Researcher: The target is an RIIa domain-containing protein from Saprolegniaceae, possibly just one domain of it. The site is a largely helical surface with hydrophobic and charged side chains, and the binder is an 80-residue minibinder.

Target sequence: MDVLTDAQLAALNQAKVGIRMDNEKYIRAHPELDLVMRALVKAVLRDRPANVTAYAHEYFARDLSILRSEITGTTPPRS

Starting binder: SNEDKKLIKEIFNIVDKALEKGKFTKSDREKIVKIGEQMSPPISAYFLRFLEIIEEEGVEDVKDILELIKAFLNFLFASA

The two are predicted to dock like this:
Amino acid sequence: MDVLTDAQLAALNQAKVGIRMDNEKYIRAHPELDLVMRALVKAVLRDRPANVTAYAHEYFARDLSILRSEITGTTPPRS
Amino acid sequence: SNEDKKLIKEIFNIVDKALEKGKFTKSDREKIVKIGEQMSPPISAYFLRFLEIIEEEGVEDVKDILELIKAFLNFLFASA
């Protein structure tokens, strides 16, 4: 990437910024999901469960309910 | 959506083949990333971020990587 012209670099960055900005708004809306996903990966490395899929599924079901609600179109209750 | 479910099935095919071979190549990862970019925005954003986290945490065991990917998508797919 160290040989792109300024115009080529600007065009590439605009495309990447558009994709990243859309994704970042969802990530920033629920910063706890990033932490939960990272904690799960660390836990798998630490505990080395025999069935990673079952281990992760229980973890996701507990801590990623907000993500599931966004996918299904249901809104979690607000306090 | 039906399009997201089709894309998830494509990813599972790549993952299942990689598990059978015991190898997860950079080409396999690039294919999965490009498929993930085509998913609907909330699914796409979280899936691609999860792939980044797996790499950032330094997961090197092929089975662990692929089972984490399957578990995440199964969770999302079963919810849809």

Modeller: Every structure and binding outcome here is computed, not measured. The binder meets the site mainly through its third and fourth helices. Each candidate mutates the best design so far, the incumbent, and is compared with it.

Researcher: Take valine in place of Ile43 and leucine in place of Arg49. Ile43 touches target Ile71; Arg49 lies against target Ile27 and Met37, pairing with Asp34 near the like-charged Arg38.

Modeller: Binding is about equally likely, by the model, so the incumbent stays. Val43 keeps its contact, and Leu49 rests on target Ile27, Asp34 and Met37. Losing the repulsion may offset losing the salt bridge.

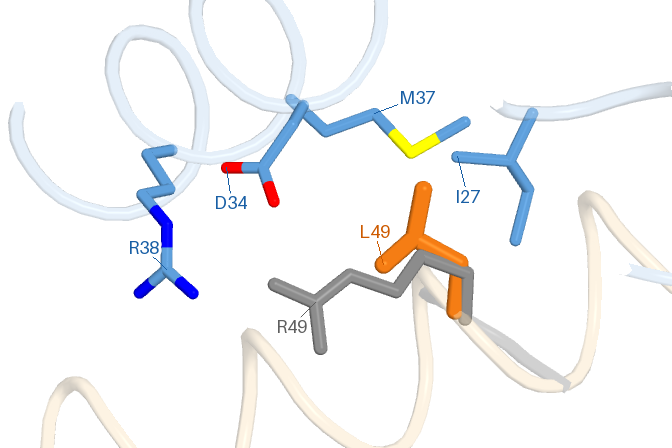
Leucine (orange, new) in place of Arg49 (gray, old), with target Ile27, Asp34, Met37 and Arg38 in blue. The close-ups each come from a single predicted structure, whose polar contacts are dashed; only those that persist from model to model count as bonds in the text.

Researcher: What about lysine in place of Glu67, which touches target Val52 and hydrogen-bonds to its backbone?

Modeller: The model sees no real change, and the incumbent stands. Lys67 still touches Val52 without the hydrogen bond, suggesting that bond matters little.

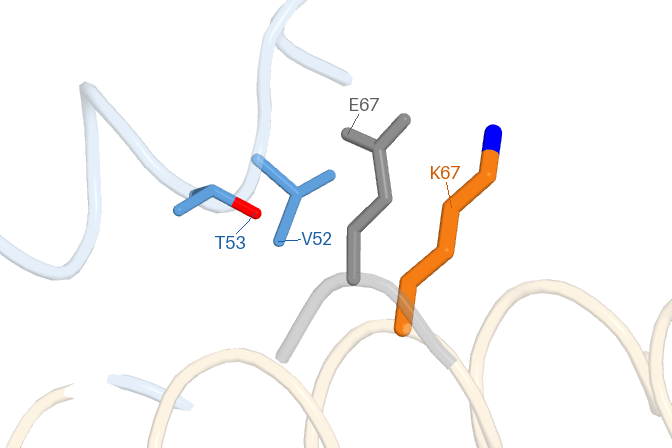
Lysine in place of Glu67, by target Val52 and Thr53.

Researcher: And methionine in place of Ala45, which sits against target Asn23 and Tyr26?

Modeller: This is no more or less likely to bind, by the model, and is not kept. Met45 meets the same two residues, so its length apparently adds little.

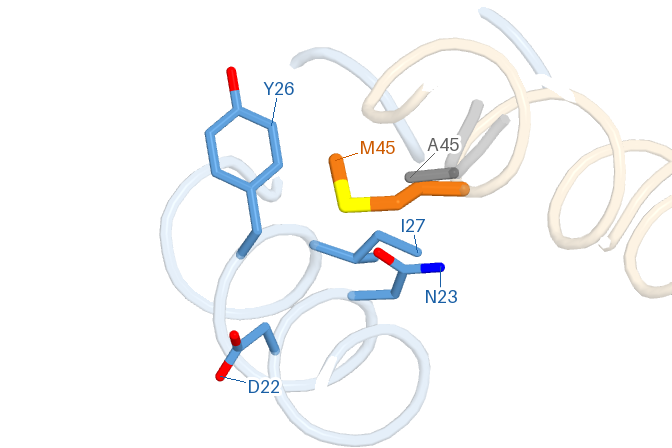
Methionine in place of Ala45, by target Asn23 and Tyr26.

Researcher: Phenylalanine in place of Ala71, on the fourth helix, where alanine touches only target Thr53?

Modeller: By the model, this candidate is more likely to bind, and it becomes the incumbent. The ring reaches target Leu40, Val52, Thr53, Ala56 and Leu64, probably filling a hydrophobic pocket that alanine leaves empty.

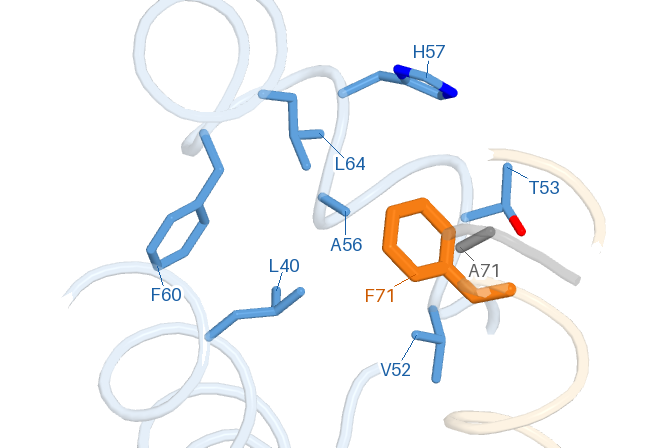
Phenylalanine in place of Ala71, among target Leu40, Val52, Thr53, Ala56 and Leu64.

Researcher: Next door, arginine in place of Phe72, which lies against target Met37 and Leu67?

Modeller: The model makes binding far less likely, so Phe72 stays. Arg72 only grazes Met37, and binder Tyr46 also loses target Leu67. A charged side chain seems a poor substitute for a ring on this greasy surface.

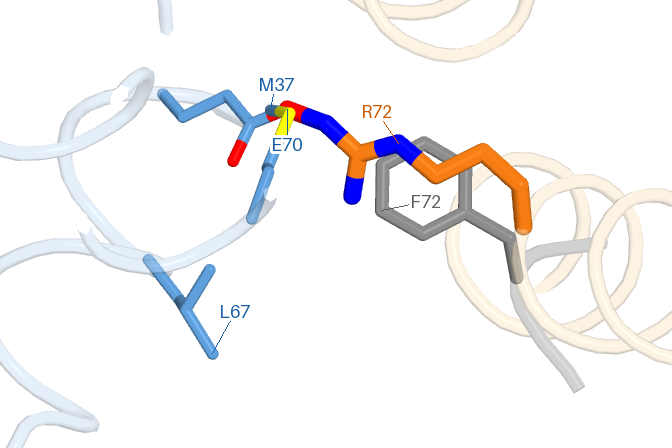
Arginine in place of Phe72, near target Met37 and Leu67.

Researcher: Consider lysine in place of Ile43, leucine in place of Phe75 and tryptophan in place of Leu76. All three old residues reach target Ile71, Leu76 only just; Phe75 also covers target Leu64, Leu67 and Arg68.

Modeller: This set is less likely to bind, by the model, and is dropped. Lys43 keeps target Ile71, and Trp76 contacts it and Thr72. Leu75 rests only on target Leu67, with a backbone hydrogen bond to Arg68. That reduced coverage may be the cost, though it isn't isolated.

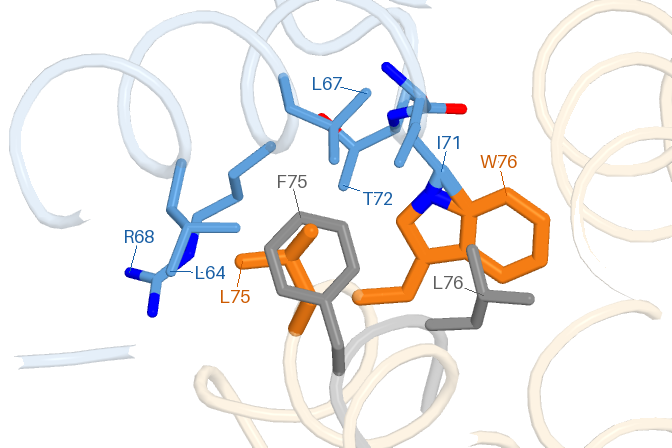
Leucine in place of Phe75 and tryptophan in place of Leu76, by target Leu67, Arg68, Ile71 and Thr72.

Researcher: Alanine in place of Leu68, asparagine in place of Phe72 and isoleucine in place of Phe75? On the target, Leu68 touches Val41 and Val44, Phe72 touches Met37 and Leu67, and Phe75 spans Leu64, Leu67, Arg68 and Ile71.

Modeller: Binding becomes much less likely, by the model, and the incumbent holds. The binder cannot be placed reliably, so new contacts are unknown. Shrinking three hydrophobic side chains together plausibly strips the fourth helix of its grip.

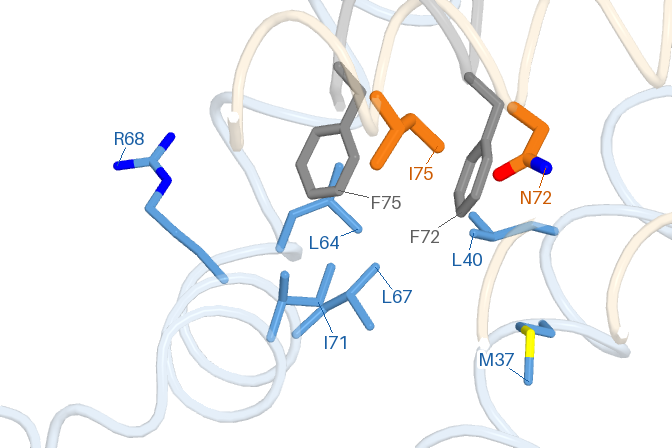
Isoleucine in place of Phe75 and asparagine in place of Phe72, with target Met37, Leu64 and Leu67.

Researcher: Aspartate in place of Glu57, which touches target Arg38, Val41 and Lys42 and forms a salt bridge with Arg38?

Modeller: The model rates it less likely to bind, so glutamate stays. Asp57 keeps the salt bridge and the other two contacts but no longer nestles against Arg38. Shorter reach may matter, though such similar contacts explain little.

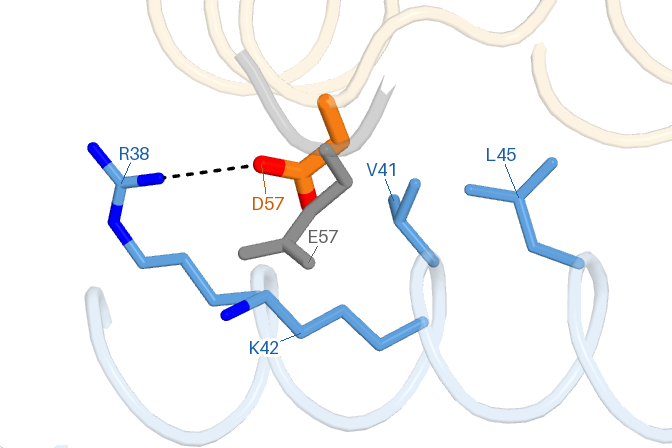
Aspartate in place of Glu57, by target Arg38, Val41 and Lys42.

Researcher: Now methionine in place of Pro42, alanine in place of Asp64 and threonine in place of Ser79. On the target, Pro42 touches Tyr26 and Ile71, Asp64 pairs with Arg48, and Ser79 hydrogen-bonds to Arg68.

Modeller: Together they make binding less likely, by the model, and none is kept. Met42 adds target Glu70, Ala64 merely brushes target Val44, and Thr79 leans on target Arg68 and Ile71. Losing both polar links to the arginines could outweigh the added contact.

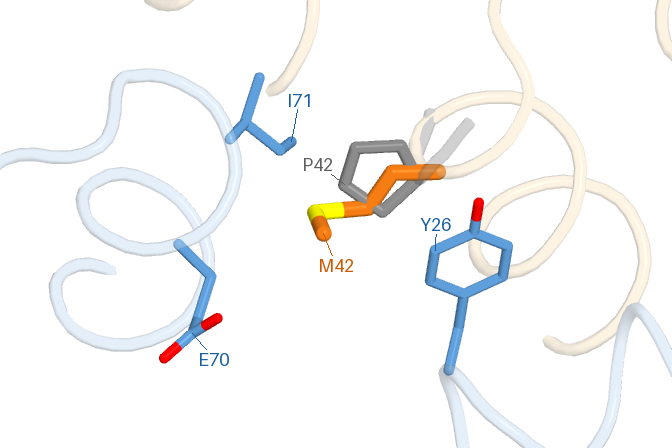
Methionine in place of Pro42, by target Tyr26, Glu70 and Ile71.

Researcher: Tyrosine in place of Pro42, glutamine in place of Ala45 and glycine in place of Leu76? Pro42 contacts target Tyr26 and Ile71, Ala45 contacts target Asn23 and Tyr26, and Leu76 grazes target Ile71.

Modeller: That candidate is far less likely to bind, by the model, and is discarded. The pose shifts: Tyr42 hardly reaches target Asn23, Gln45 moves to target Glu24 and Ile27, and Gly76 has no stable contact. Bulk may dislodge the third helix, while glycine could weaken the fourth.

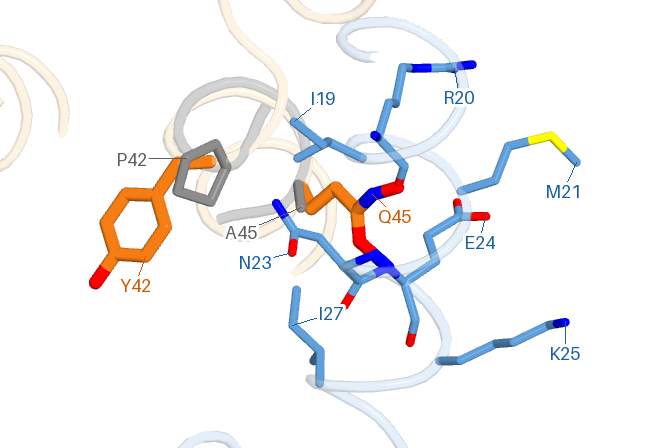
Glutamine in place of Ala45 and tyrosine in place of Pro42, near target Asn23, Glu24 and Ile27, with the old binder overlaid on the new pose.

Researcher: Phenylalanine in place of Leu48, which skims target Asn23, and methionine in place of Arg49, which touches target Ile27 and Met37 and pairs with Asp34?

Modeller: By the model, binding is much less likely, leaving the incumbent unchanged. Phe48 finds no steady partner. Met49 touches target Ile27, Leu33 and Asp34 without a salt bridge, and binder Tyr46 loses target Ile27 and Met37. Either mutation might be unsettling this helix.

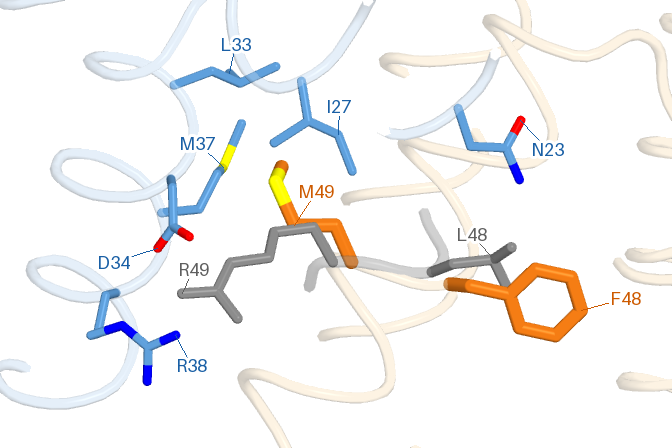
Methionine in place of Arg49 and phenylalanine in place of Leu48, near target Asn23, Ile27, Leu33 and Asp34.

Researcher: Asparagine in place of Arg49, valine in place of Ile53 and methionine in place of Phe72? All three old residues touch target Met37. Arg49 also meets target Ile27 and Asp34, Ile53 meets Arg38 and Val41, and Phe72 meets Leu67.

Modeller: The model finds this far less likely to bind, so it goes no further. Asn49 hydrogen-bonds to target Asp34, but both it and Val53 lose Met37, and Met72 loses target Leu67. Thinner hydrophobic packing is a plausible shared cause.

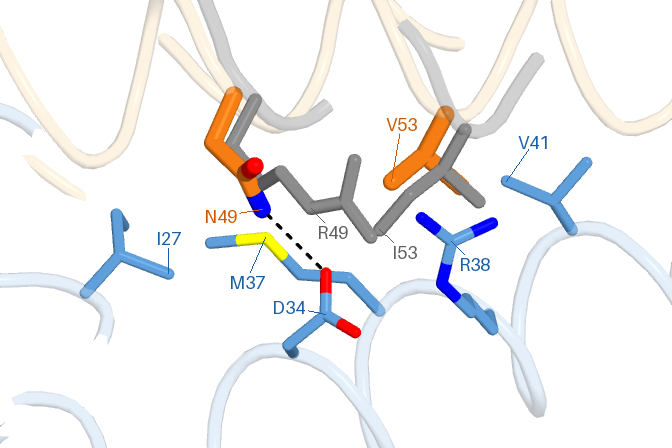
Asparagine in place of Arg49 and valine in place of Ile53, by target Asp34, Met37 and Val41.

Researcher: What of leucine in place of Arg49 alone, where arginine still contacts target Ile27, Met37 and Asp34?

Modeller: It is far less likely to bind, by the model, and Arg49 stays. Leu49 touches all three but offers the acidic Asp34 no polar partner, which may hurt. Yet it was neutral alongside Val43, before Phe71 arrived. Context apparently matters, and the contacts don't explain how.

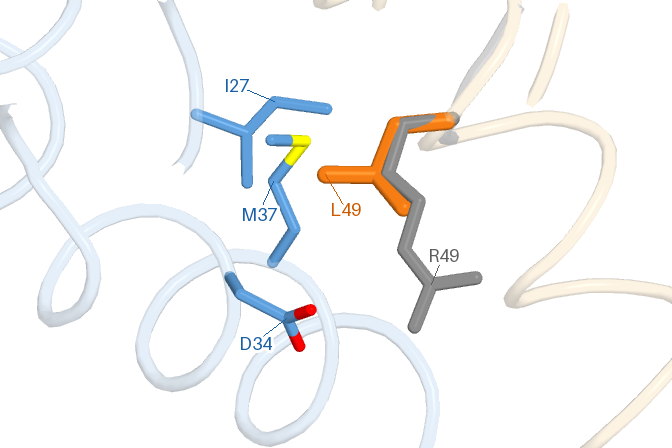
Leucine in place of Arg49, by target Ile27, Asp34 and Met37, with the old binder superposed on the new pose.

Researcher: Take leucine in place of Pro41, isoleucine in place of Tyr46 and glutamine in place of Arg49. On the target, Pro41 touches Tyr26; Tyr46 touches Ile27, Leu33, Met37, Leu67 and Glu70; and Arg49 meets Ile27, Met37 and Asp34.

Modeller: Binding is more likely, by the model, and all three enter the incumbent. Leu41 meets target Asn23, and Ile46 sits on target Leu33, Met37 and Ile71. Gln49 keeps target Ile27 and Met37 and hydrogen-bonds to Asp34, perhaps satisfying it without repelling Arg38. No single mutation can take the credit.

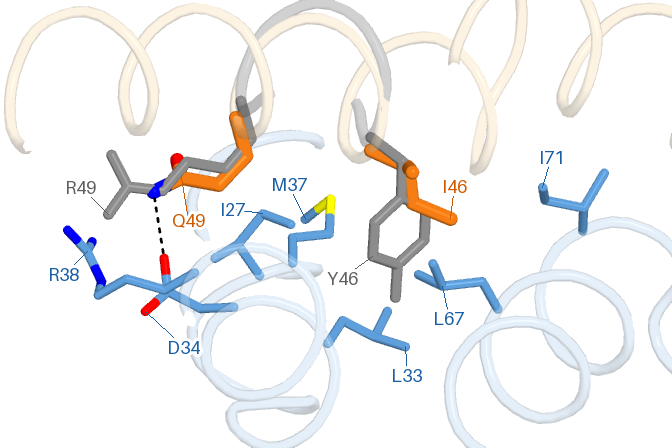
Isoleucine in place of Tyr46 and glutamine in place of Arg49, among target Ile27, Leu33, Asp34, Met37 and Ile71.

Researcher: Leucine in place of Glu37, on the second helix, and leucine in place of Asp64, on the fourth? The acids form salt bridges with target Arg20 and Arg48, respectively.

Modeller: The model judges this pair more likely to bind, making it the incumbent. Leu37 lies against target Arg20, and binder Leu64 against target Leu45 and Arg48. Arginine's hydrocarbon stem offers packing surface, which may be worth more here than exposed salt bridges.

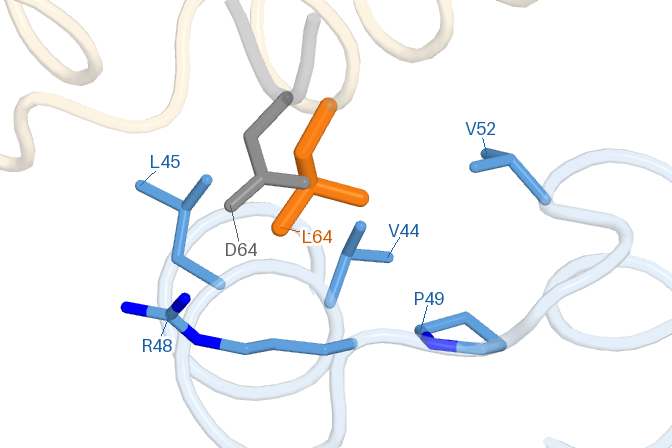
Leucine in place of Asp64, by target Leu45 and Arg48.

Researcher: Valine in place of Leu41, which touches target Asn23, and tyrosine in place of Ala45, which touches target Asn23, Tyr26 and Ile27?

Modeller: Here binding is far less likely, by the model, so neither is kept. Binder Val41 shifts to target Arg20, Tyr45 retains only target Ile27, and binder Ser44 loses its hydrogen bond to Asn23. A rigid ring may crowd a spot that tolerated flexible methionine, though valine could contribute.

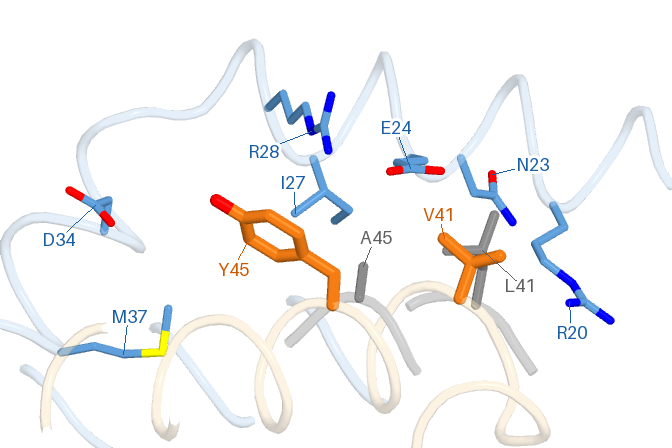
Tyrosine in place of Ala45 and valine in place of Leu41, near target Arg20, Asn23 and Ile27.

Researcher: Valine in place of Phe50 and leucine in place of Phe71? Phe50 covers target Met37, Leu40 and Val41; Phe71 covers target Val52, Thr53, Ala56 and Leu64.

Modeller: By the model, the candidate is much less likely to bind, and both rings stay. Val50 keeps only target Met37, and Leu71 only target Val52 and Ala56. The smaller side chains probably underfill the hydrophobic surface.

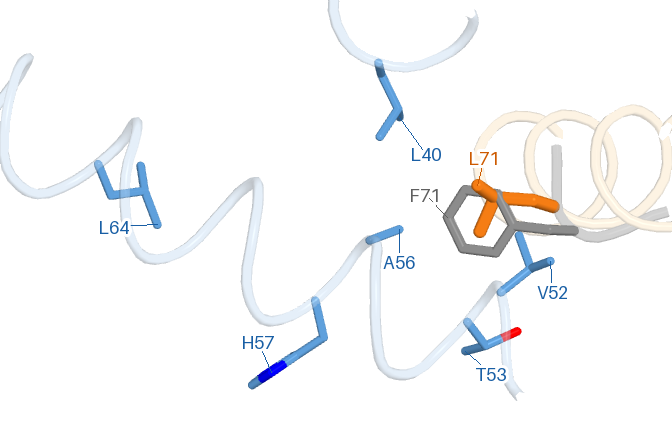
Leucine in place of Phe71, by target Val52, Thr53, Ala56 and Leu64.

Researcher: Tyrosine in place of Ala45, asparagine in place of Leu64 and asparagine in place of Phe72? On the target, the old residues touch Asn23, Tyr26 and Ile27; Leu45 and Arg48; and Met37 and Leu67, respectively.

Modeller: The model makes this far less likely to bind, and the incumbent remains. No trustworthy pose emerges. Two polar replacements at hydrophobic contacts, plus possible crowding at position 45, could explain that.

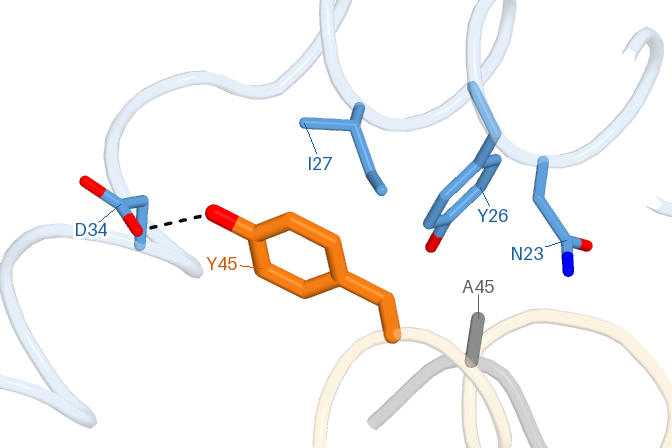
Tyrosine in place of Ala45, with target Asn23, Tyr26 and Ile27.

Researcher: Glutamate in place of Leu37, which rests on target Arg20, and valine in place of Ile53, which touches target Met37, Arg38 and Val41?

Modeller: These leave the binder less likely to bind, by the model, and are set aside. Glu37 just grazes target Ile19, without regaining its salt bridge. Val53 keeps its partners, but binder Ile46 loses target Met37 and Phe50 loses target Leu40, suggesting looser packing from either mutation.

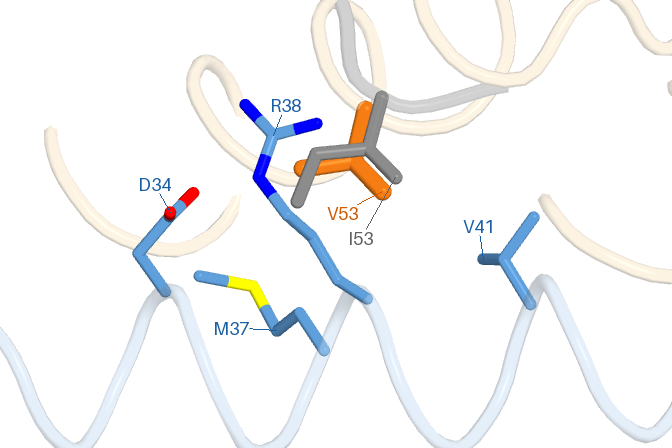
Valine in place of Ile53, by target Met37, Arg38 and Val41.

Researcher: Which design comes out best overall?

Modeller: The incumbent carrying Leu37, Leu41, Ile46, Gln49, Leu64 and Phe71. By the model, it is far more likely to bind than the starting design, and its interface is confidently predicted.

Final binder: SNEDKKLIKEIFNIVDKALEKGKFTKSDREKIVKIGLQMSLPISAIFLQFLEIIEEEGVEDVKLILELIKFFLNFLFASA

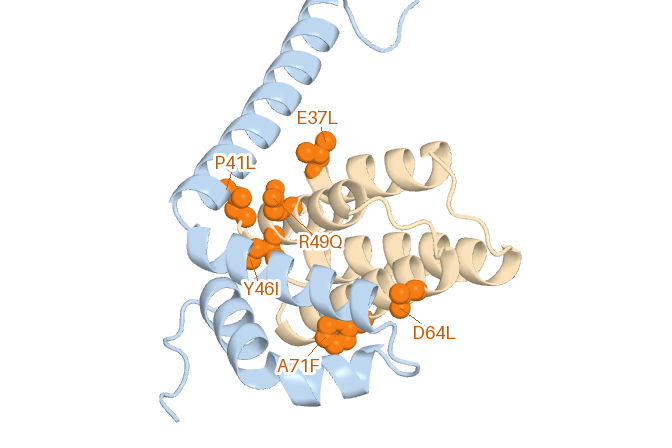
The final complex, with the target pale blue, the binder pale orange and side chains that differ from the start as orange spheres.

Researcher: So what does this target want from a binder?

Modeller: The predictions favor a broad hydrophobic face on the third and fourth helices. The clearest cases are binder Phe71, in the pocket around target Val52 and Ala56, and Phe72, against target Met37 and Leu67. Evidence from combined mutations also supports rings at binder positions 50 and 75, and aliphatic side chains at 37, 41, 46, 53, 64 and 68.

Around that face, they favor a polar partner for target Asp34, such as Gln49 with its new neighbours, and glutamate over aspartate at 57. They argue against charging or shrinking the aromatic anchors and, less certainly, against a bulky ring at 45.